# Reading side chain changes in a nanobody against a DNA methyltransferase domain

The target is the methylated-DNA-[protein]-cysteine S-methyltransferase DNA binding domain-containing protein from the Microgenomates group.

Target sequence: MTIEEKVFKLVLTIPKGRVTTYKEIARILKINPRRIGTILHKNTNPDIIPCHRVVKSDGSLANGYAFGGMKEQKRKLQEEGIILKKNKIDLSRFFFTFSGYDVA

Starting nanobody, numbered sequentially rather than by an antibody scheme: EVQLVESGGRLVRTGGSLRLSCAASGSTSSIFFRGWFRQAPGKEREVVALIEVDSGSAWHADFVKGRFTISRDNAKNTVYLQMNSLKPEDTAVYYCAAFSSRNFKMYWGQGTQVTVSS

Backbone model:
Amino acid sequence: MTIEEKVFKLVLTIPKGRVTTYKEIARILKINPRRIGTILHKNTNPDIIPCHRVVKSDGSLANGYAFGGMKEQKRKLQEEGIILKKNKIDLSRFFFTFSGYDVA
Amino acid sequence: EVQLVESGGRLVRTGGSLRLSCAASGSTSSIFFRGWFRQAPGKEREVVALIEVDSGSAWHADFVKGRFTISRDNAKNTVYLQMNSLKPEDTAVYYCAAFSSRNFKMYWGQGTQVTVSS
């Protein structure tokens, strides 16, 4: 599996109503967080592969969300029941941690 | 391109078992992982299980863990979903999916209906 495929596989597992961060995905895959943003821009299935659920480590939205920018990312997250205050998400409430149990 | 055909969906009783199959045809050499999704009436499509074609490494959503098992037979270009201890909330159309590494495209079957009665 290429690094891009691993990123998309991880993103697919983020449940509705939760988020993760570029830093967390990068930590798991042992790559630079900047590469995660570049990879997610290659998503051709934004309605299925939930790249909008990947945010910055401070809970703020990504400036470069490819499928309509920060406004569209916010709309998708709010539709899922995620609460944003001044475009920031309370990660203590909404953060999703990938399970090592499911990774072989 | 890639064509996916699901089979095996039917009506079963609560506590029953069912095995779904998904055969792939066409340009399958770039398919890296396969999966099962489901969509209940009035709900969004949700991921159930994923499997890596080469390694066989599997992932299952928490709501099916311990009850459903994804597997593959690469010689037949087929993935399976073994569904045990079925509950009425498992009632949905089940779709198989394939992810292409060439164009980052996801391919879908037409779906197969699973109905679990009380």
């Amino acid at each position: 599996m290429t690094i891009e495929e691993k990123v998309f596989k991880l993103v697919l597992t983020i449940p509705k109503g939760r988020v993760t961060t570029y830093k967390e995905i990068a930590r798991i895959l042992k790559i630079n967080p900047r590469r995660i943003g570049t990879i997610l821009h290659k998503n051709t299935n934004p309605d299925i592969i939930p790249c909008h659920r990947v945010v910055k480590s401070d809970g703020s939205l990504a400036n470069g969300y490819a499928f309509g920018g920060m406004k569209e990312q916010k709309r998708k997250l709010q539709e899922e029941g995620i609460i944003l205050k001044k475009n920031k998400i309370d990660l203590s409430r909404f953060f999703f941690t990938f399970s090592g149990y499911d990774v072989a | 391109e890639v064509q996916l055909v699901e089979s095996g969906g039917r009506l079963v009783r609560t506590g029953g078992s069912l095995r779904l199959s998904c055969a792939a045809s066409g340009s399958t050499s770039s398919i890296f992982f396969r999966g099962w999704f489901r969509q209940a009436p009035g709900k969004e499509r949700e991921v159930v299980a994923l499997i890596e074609v080469d390694s066989g490494s599997a992932w299952h959503a928490d709501f099916v863990k311990g009850r459903f098992t994804i597997s593959r037979d690469n010689a037949k270009n087929t993935v399976y979903l073994q569904m045990n201890s079925l509950k009425p909330e498992d009632t949905a159309v089940y779709y198989c999916a394939a992810f292409s590494s060439r164009n980052f495209k996801m391919y879908w079957g037409q779906g197969t209906q699973v109905t679990v009665s009380s």

Every structure and binding outcome here is a computer prediction, not a measurement.

## L50S

Would you expect L50S to loosen this binder's hold on the target? Yes, the predicted hold loosens. In the starting design, L50 of the binder's CDR2 rests against the target's K9 and L12. With serine there, the variant cannot be placed reliably on the target, so its contacts are unknown. A small polar group is probably a poor partner for L12 and the hydrocarbon stem of K9.

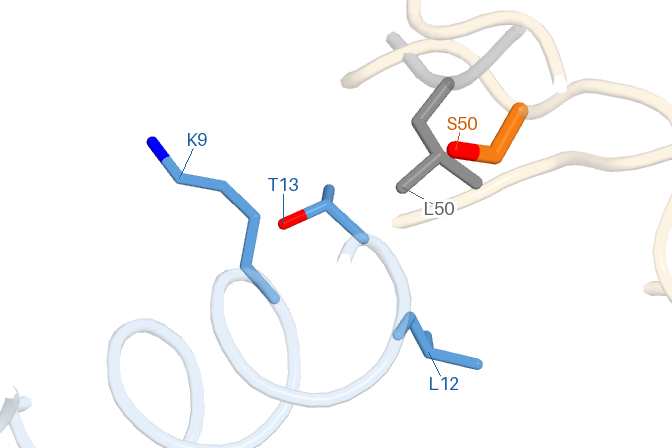
L50S beside target K9, L12 and T13, with the old side chain gray, the new one orange and the target's residues blue. In every panel, a dashed line is a polar contact in that particular model; a bond that most other predictions lack is treated as absent in the text.

## F99Y

Is F99Y expected to increase the binder's affinity? No, about the same affinity is expected, so F99 stays. This CDR3 phenylalanine lies against the target's F8 and I49. Tyrosine keeps those partners and also reaches target E5, while binder F32 slips off target M1. The shared ring seems to do the work, with little to gain from a hydroxyl.

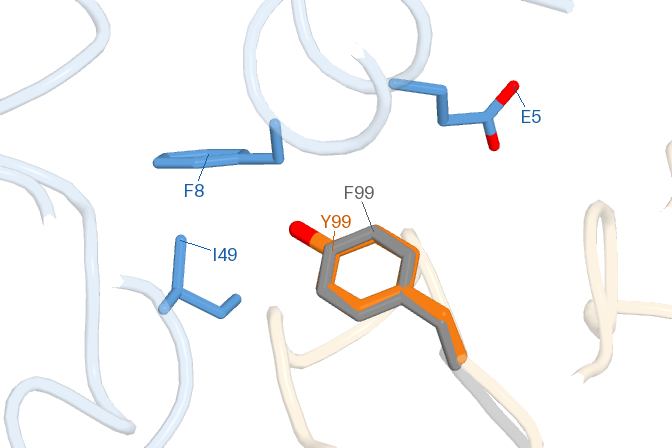
F99Y with target E5, F8 and I49.

## S101P

Does S101P affect how the binder binds? It seems to: predicted binding weakens. The binder's S101, in CDR3, touches the target's E5 and forms a hydrogen bond with it. Proline still touches E5, but has neither a hydroxyl nor a backbone NH to donate to a carboxylate. The missing bond is a likely cause, and proline's rigidity may add to it.

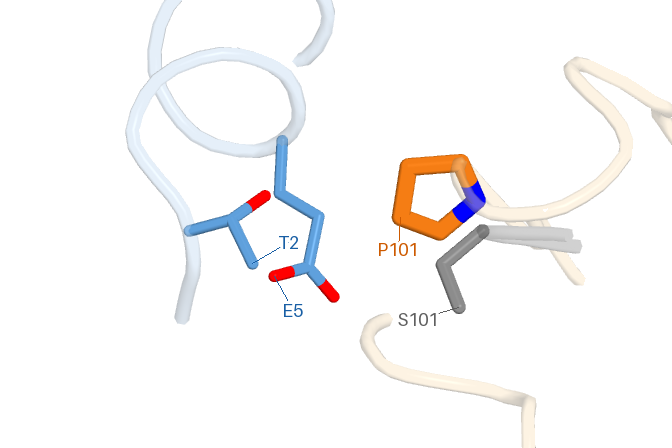
S101P with target T2 and E5.

## F104W

Would you expect F104W to loosen the hold? No, the modelled hold tightens, and this variant becomes the running best. In CDR3, F104 sits against the target's E4, F8 and K42, with backbone hydrogen bonds to target T44 and N45. Tryptophan keeps that packing and extends it to target E5. The bond to N45 goes, as does the contact between binder F32 and target M1. The larger ring plausibly makes up for these losses by covering more surface around F8.

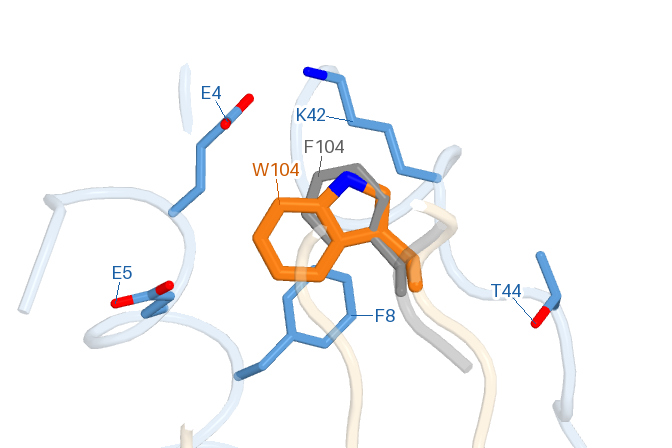
F104W among target E4, E5, F8, K42 and T44.

## F32I

Is F32I expected to raise affinity? No, a large decrease is expected. In the running best, F32 of CDR1 leans on the target's E5, whereas isoleucine meets both E5 and M1. Binder L50 and W59 also gain contact with target K9 and Y101, respectively.

Against that, binder S101 loses its hydrogen bond to E5, and binder R45 and F99 part from target I48 and I49, respectively. Replacing a flat ring with a branched chain may shift how the whole binder sits.

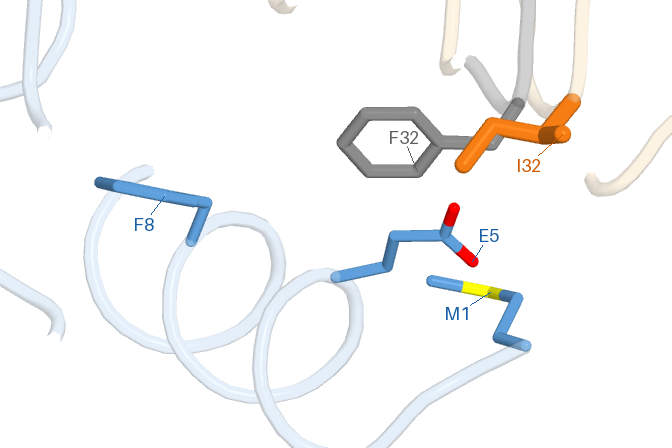
F32I with target M1, E5 and F8.

## F32N

Can you tell whether F32N affects binding? It appears to, and predicted binding weakens. Where the binder's phenylalanine only rested on target E5, asparagine hydrogen bonds to it and reaches target M1. Binder F33, F37 and L50 pick up contacts too, while binder W104 leaves E5. These mostly favorable-looking shifts do not explain the decline. Perhaps a small amide cannot replace the ring's broad surface.

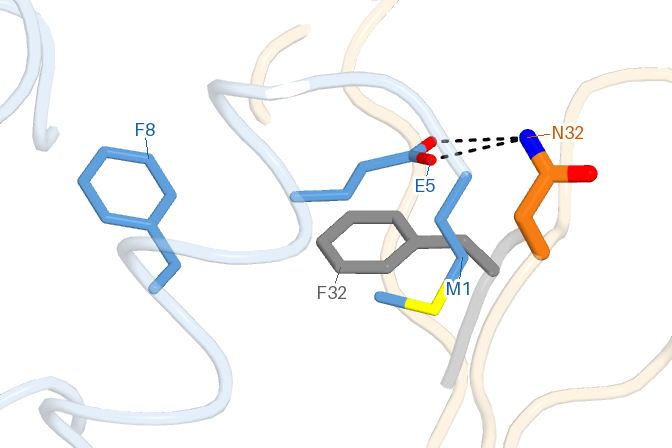
F32N with target M1, E5 and F8.

## S101V

Would you expect S101V to loosen the binder's grip? Yes, the predicted grip is far looser. The binder's serine hydrogen bonds to target E5, but the valine variant gives no dependable arrangement to inspect. Valine, like proline, lacks a hydroxyl, which supports the idea that this position needs a hydrogen bond donor. Its branching may also crowd the site.

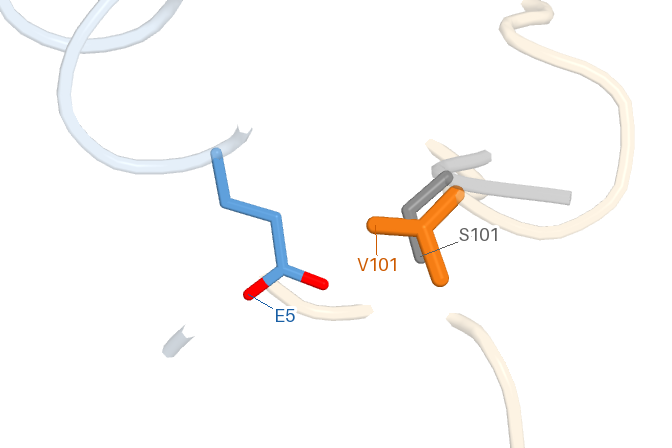
S101V beside target E5.

## M106F

Is M106F expected to increase affinity? Yes, an increase is expected, and the change joins F104W in the running best. Before it, M106 of CDR3 contacts the target's I49. Phenylalanine spreads across target L12, N45, I48 and I49, and binder W104 regains its backbone hydrogen bond to N45. This largely hydrophobic patch seems better filled by a broad side chain than by slender, flexible methionine.

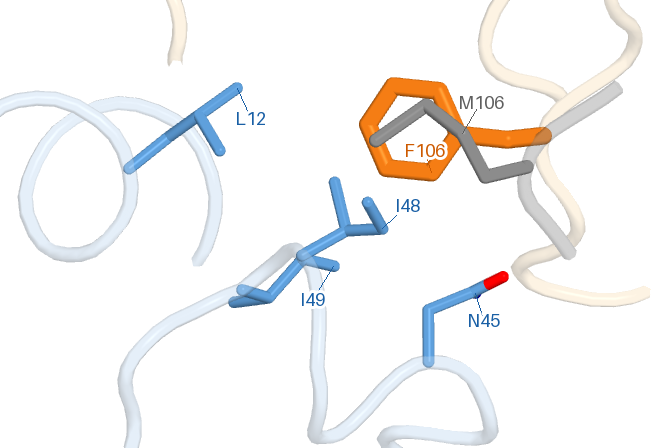
M106F with target L12, N45, I48 and I49.

## W59Y

Does W59Y make a difference to binding? It seems to: computed binding weakens. The binder's W59, in CDR2, lies on the target's T13. Tyrosine keeps that contact and adds one with target Y101, so the contacts alone do not account for the result. Tryptophan's larger face may simply cover T13 better.

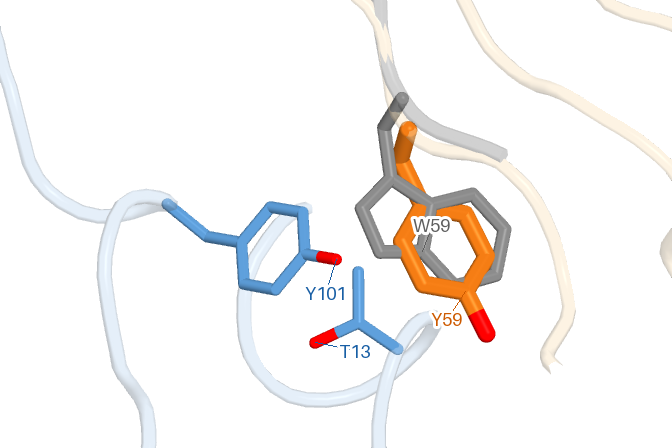
W59Y with target T13 and Y101.

## F33M

Would you expect F33M to loosen the hold on the target? No, it is predicted to tighten it, and the change is carried into the running best. F33 of CDR1 only grazes the target's K9, while methionine settles against it. Binder F99 also gains target L12, although binder W104 loses its backbone bond to target N45. A flexible chain may follow the lysine's stem more closely than a rigid ring can.

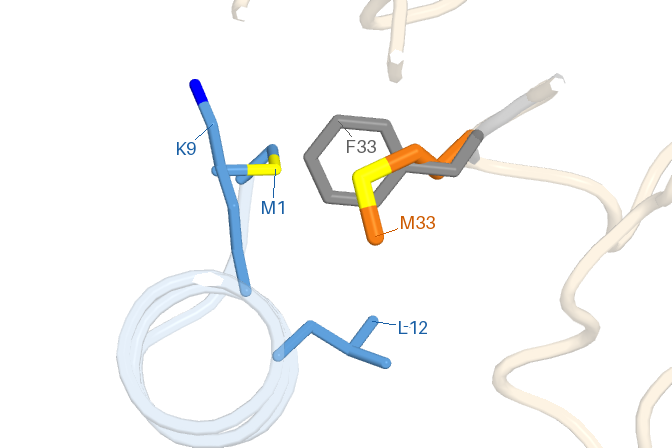
F33M with target M1, K9 and L12.

## T28I

Should we expect T28I to increase affinity? No, essentially no difference is expected, and T28 stays. Neither threonine nor isoleucine at this CDR1 position keeps in touch with the target. The added hydrophobic surface presumably has nothing to bury itself against.

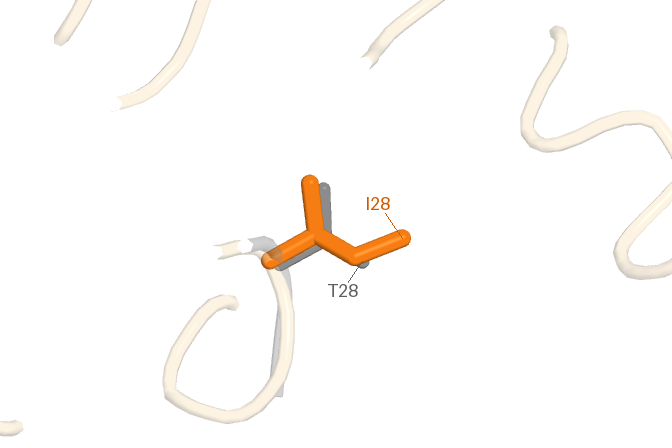
T28I, with no target residue near enough to be drawn.

## F32Y

Does F32Y affect how the binder binds? It doesn't appear to: predicted binding is about level, and F32 stays. The binder's phenylalanine now contacts the target's M1 and E5. Tyrosine does likewise and adds a hydrogen bond to the E5 backbone, while binder F99 loses target L12. Set beside isoleucine and asparagine, this suggests that the aromatic ring is what matters.

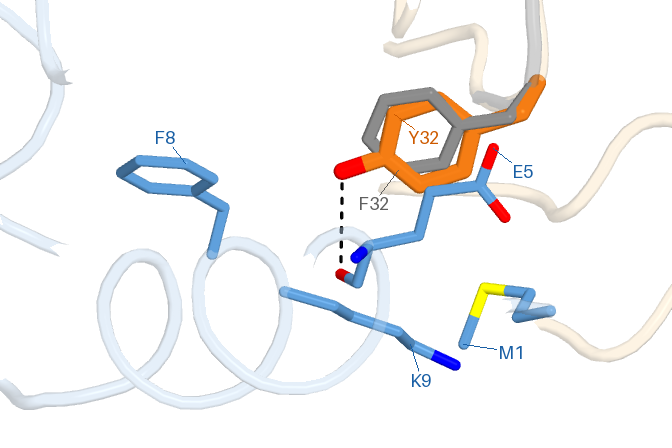
F32Y with target M1, E5, F8 and K9.

## F32L

Would you expect F32L to loosen the hold? Yes, the modelled hold loosens sharply. Leucine keeps phenylalanine's contact with target E5 but gives up target M1. Binder F99 comes away from target F8, and binder S101 loses its hydrogen bond to E5, though binder W104 recovers its backbone bond to target N45. Being hydrophobic is apparently not enough at position 32.

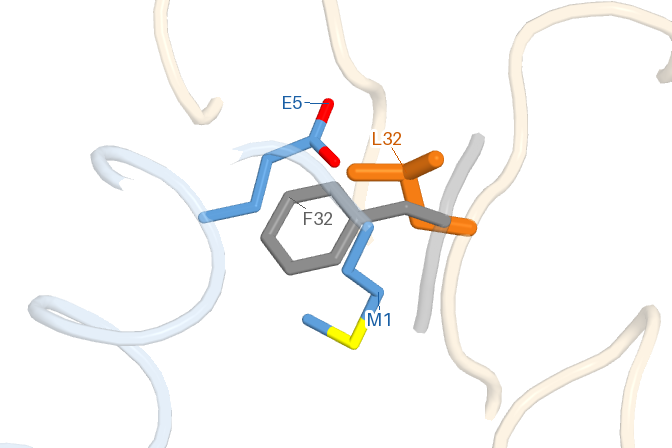
F32L with target M1 and E5.

## F32R

Is F32R expected to increase affinity for the target? No, a steep fall is expected. Arginine might seem a natural partner for the target's E5, yet it touches that residue without forming a salt bridge, and it loses the ring's contact with target M1. Binder F99 leaves target L12 and I49, and binder W104 leaves E5 while regaining its bond to target N45. An opposite charge seems to be no substitute for the ring's shape.

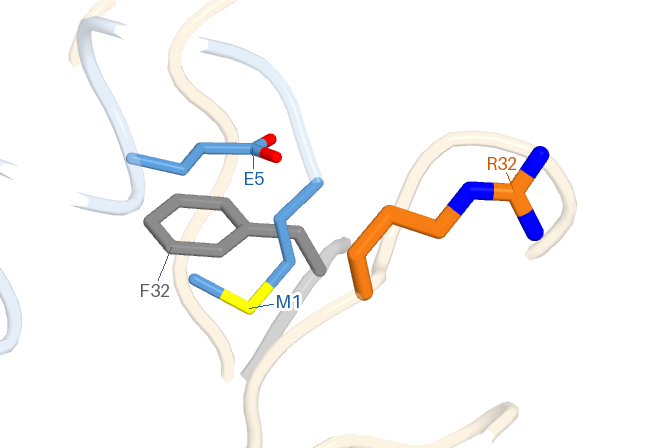
F32R with target M1 and E5.

## F106L

Can you tell whether F106L affects binding? In the prediction it doesn't appear to, so F106 stays. Leucine preserves the binder's packing against target N45, I48 and I49 and the backbone hydrogen bond to N45, dropping only target L12. Neither aromaticity nor the L12 contact therefore looks essential here. What phenylalanine and leucine share, and methionine lacked, is contact with N45 and I48.

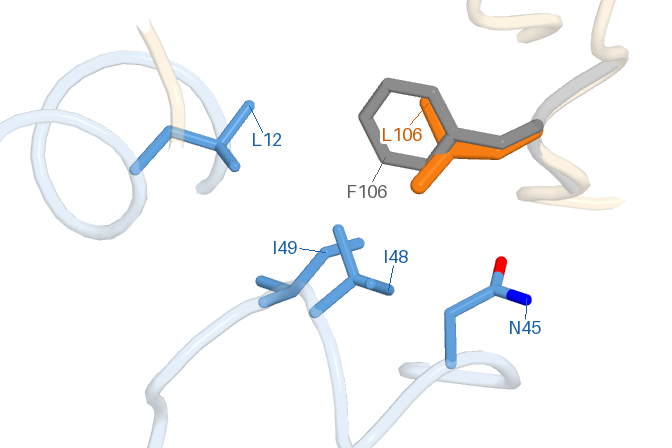
F106L with target L12, N45, I48 and I49.

## F32I alongside M33 and F106

Would you expect F32I to loosen the hold now that the binder carries M33 and F106? Yes, the predicted hold is again far looser. Isoleucine retains target E5 but this time loses target M1. Binder F99 parts from target F8 and L12, and binder W104 from target K42. In return, binder F37 reaches L12 and W104 bonds to target N45. The details differ from the earlier F32I variant, but both suggest that the ring helps seat CDR3.

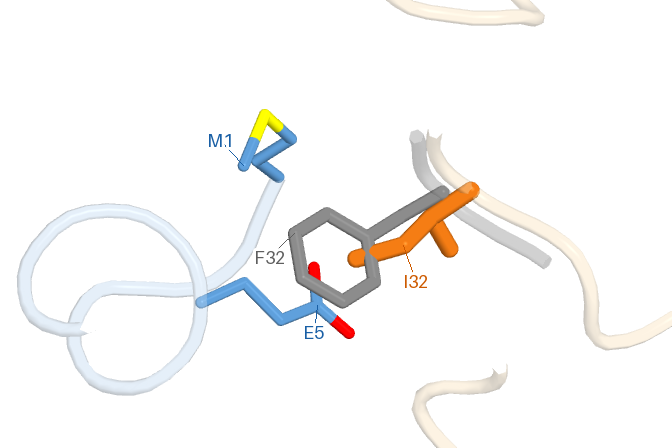
F32I with target M1 and E5.

## F99R

Is F99R expected to raise the binder's affinity? No, a large drop is expected. The binder's F99 nestles against the target's F8, L12 and I49, whereas arginine merely brushes target F8, N45 and I49. Binder S101 loses target E5 altogether and binder W104 loses target K42, although binder F37 gains L12. A charged group is costly to bury among hydrophobic residues, and its poor fit probably disturbs the rest of the loop.

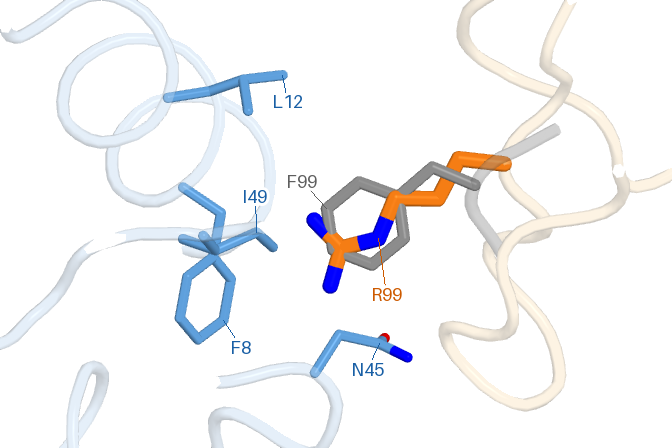
F99R with target F8, L12, N45 and I49.

## F33M, F104W and M106F together

The best design overall carries F33M, F104W and M106F. It is predicted to bind far better than the starting nanobody, and its interface is modelled with confidence.

Its sequence: EVQLVESGGRLVRTGGSLRLSCAASGSTSSIFMRGWFRQAPGKEREVVALIEVDSGSAWHADFVKGRFTISRDNAKNTVYLQMNSLKPEDTAVYYCAAFSSRNWKFYWGQGTQVTVSS

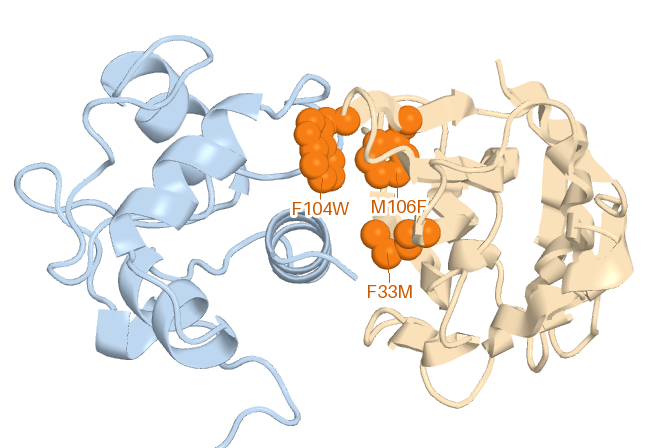
The whole final complex, with the target pale blue, the binder pale orange and the side chains from F33M, F104W and M106F as orange spheres.

So what does this target want from a binder? The predictions favor a CDR3 that covers the target's hydrophobic F8, L12, I48 and I49. On the binder, that means phenylalanine or tyrosine at 99, tryptophan at 104, and phenylalanine or leucine at 106. Among these bulky residues, a small serine at 101 supplies a hydrogen bond to target E5.

In the binder's other loops, the predictions favor an aromatic ring at 32 beside target M1 and E5, methionine at 33 along target K9, leucine at 50 against target L12, and tryptophan at 59 over target T13. Binder E52 forms a salt bridge with K9, and the framework's F37 and W108 contact target I48, but no variant tests their importance.

The changes to avoid most, by these predictions, are an aliphatic or charged side chain at binder position 32, arginine at 99 and valine at 101. Asparagine at 32, serine at 50, tyrosine at 59 and proline at 101 also lower predicted binding. Added contacts alone are an unreliable guide: the predictions favor side chains whose shape suits their patch while CDR3 stays seated on the target.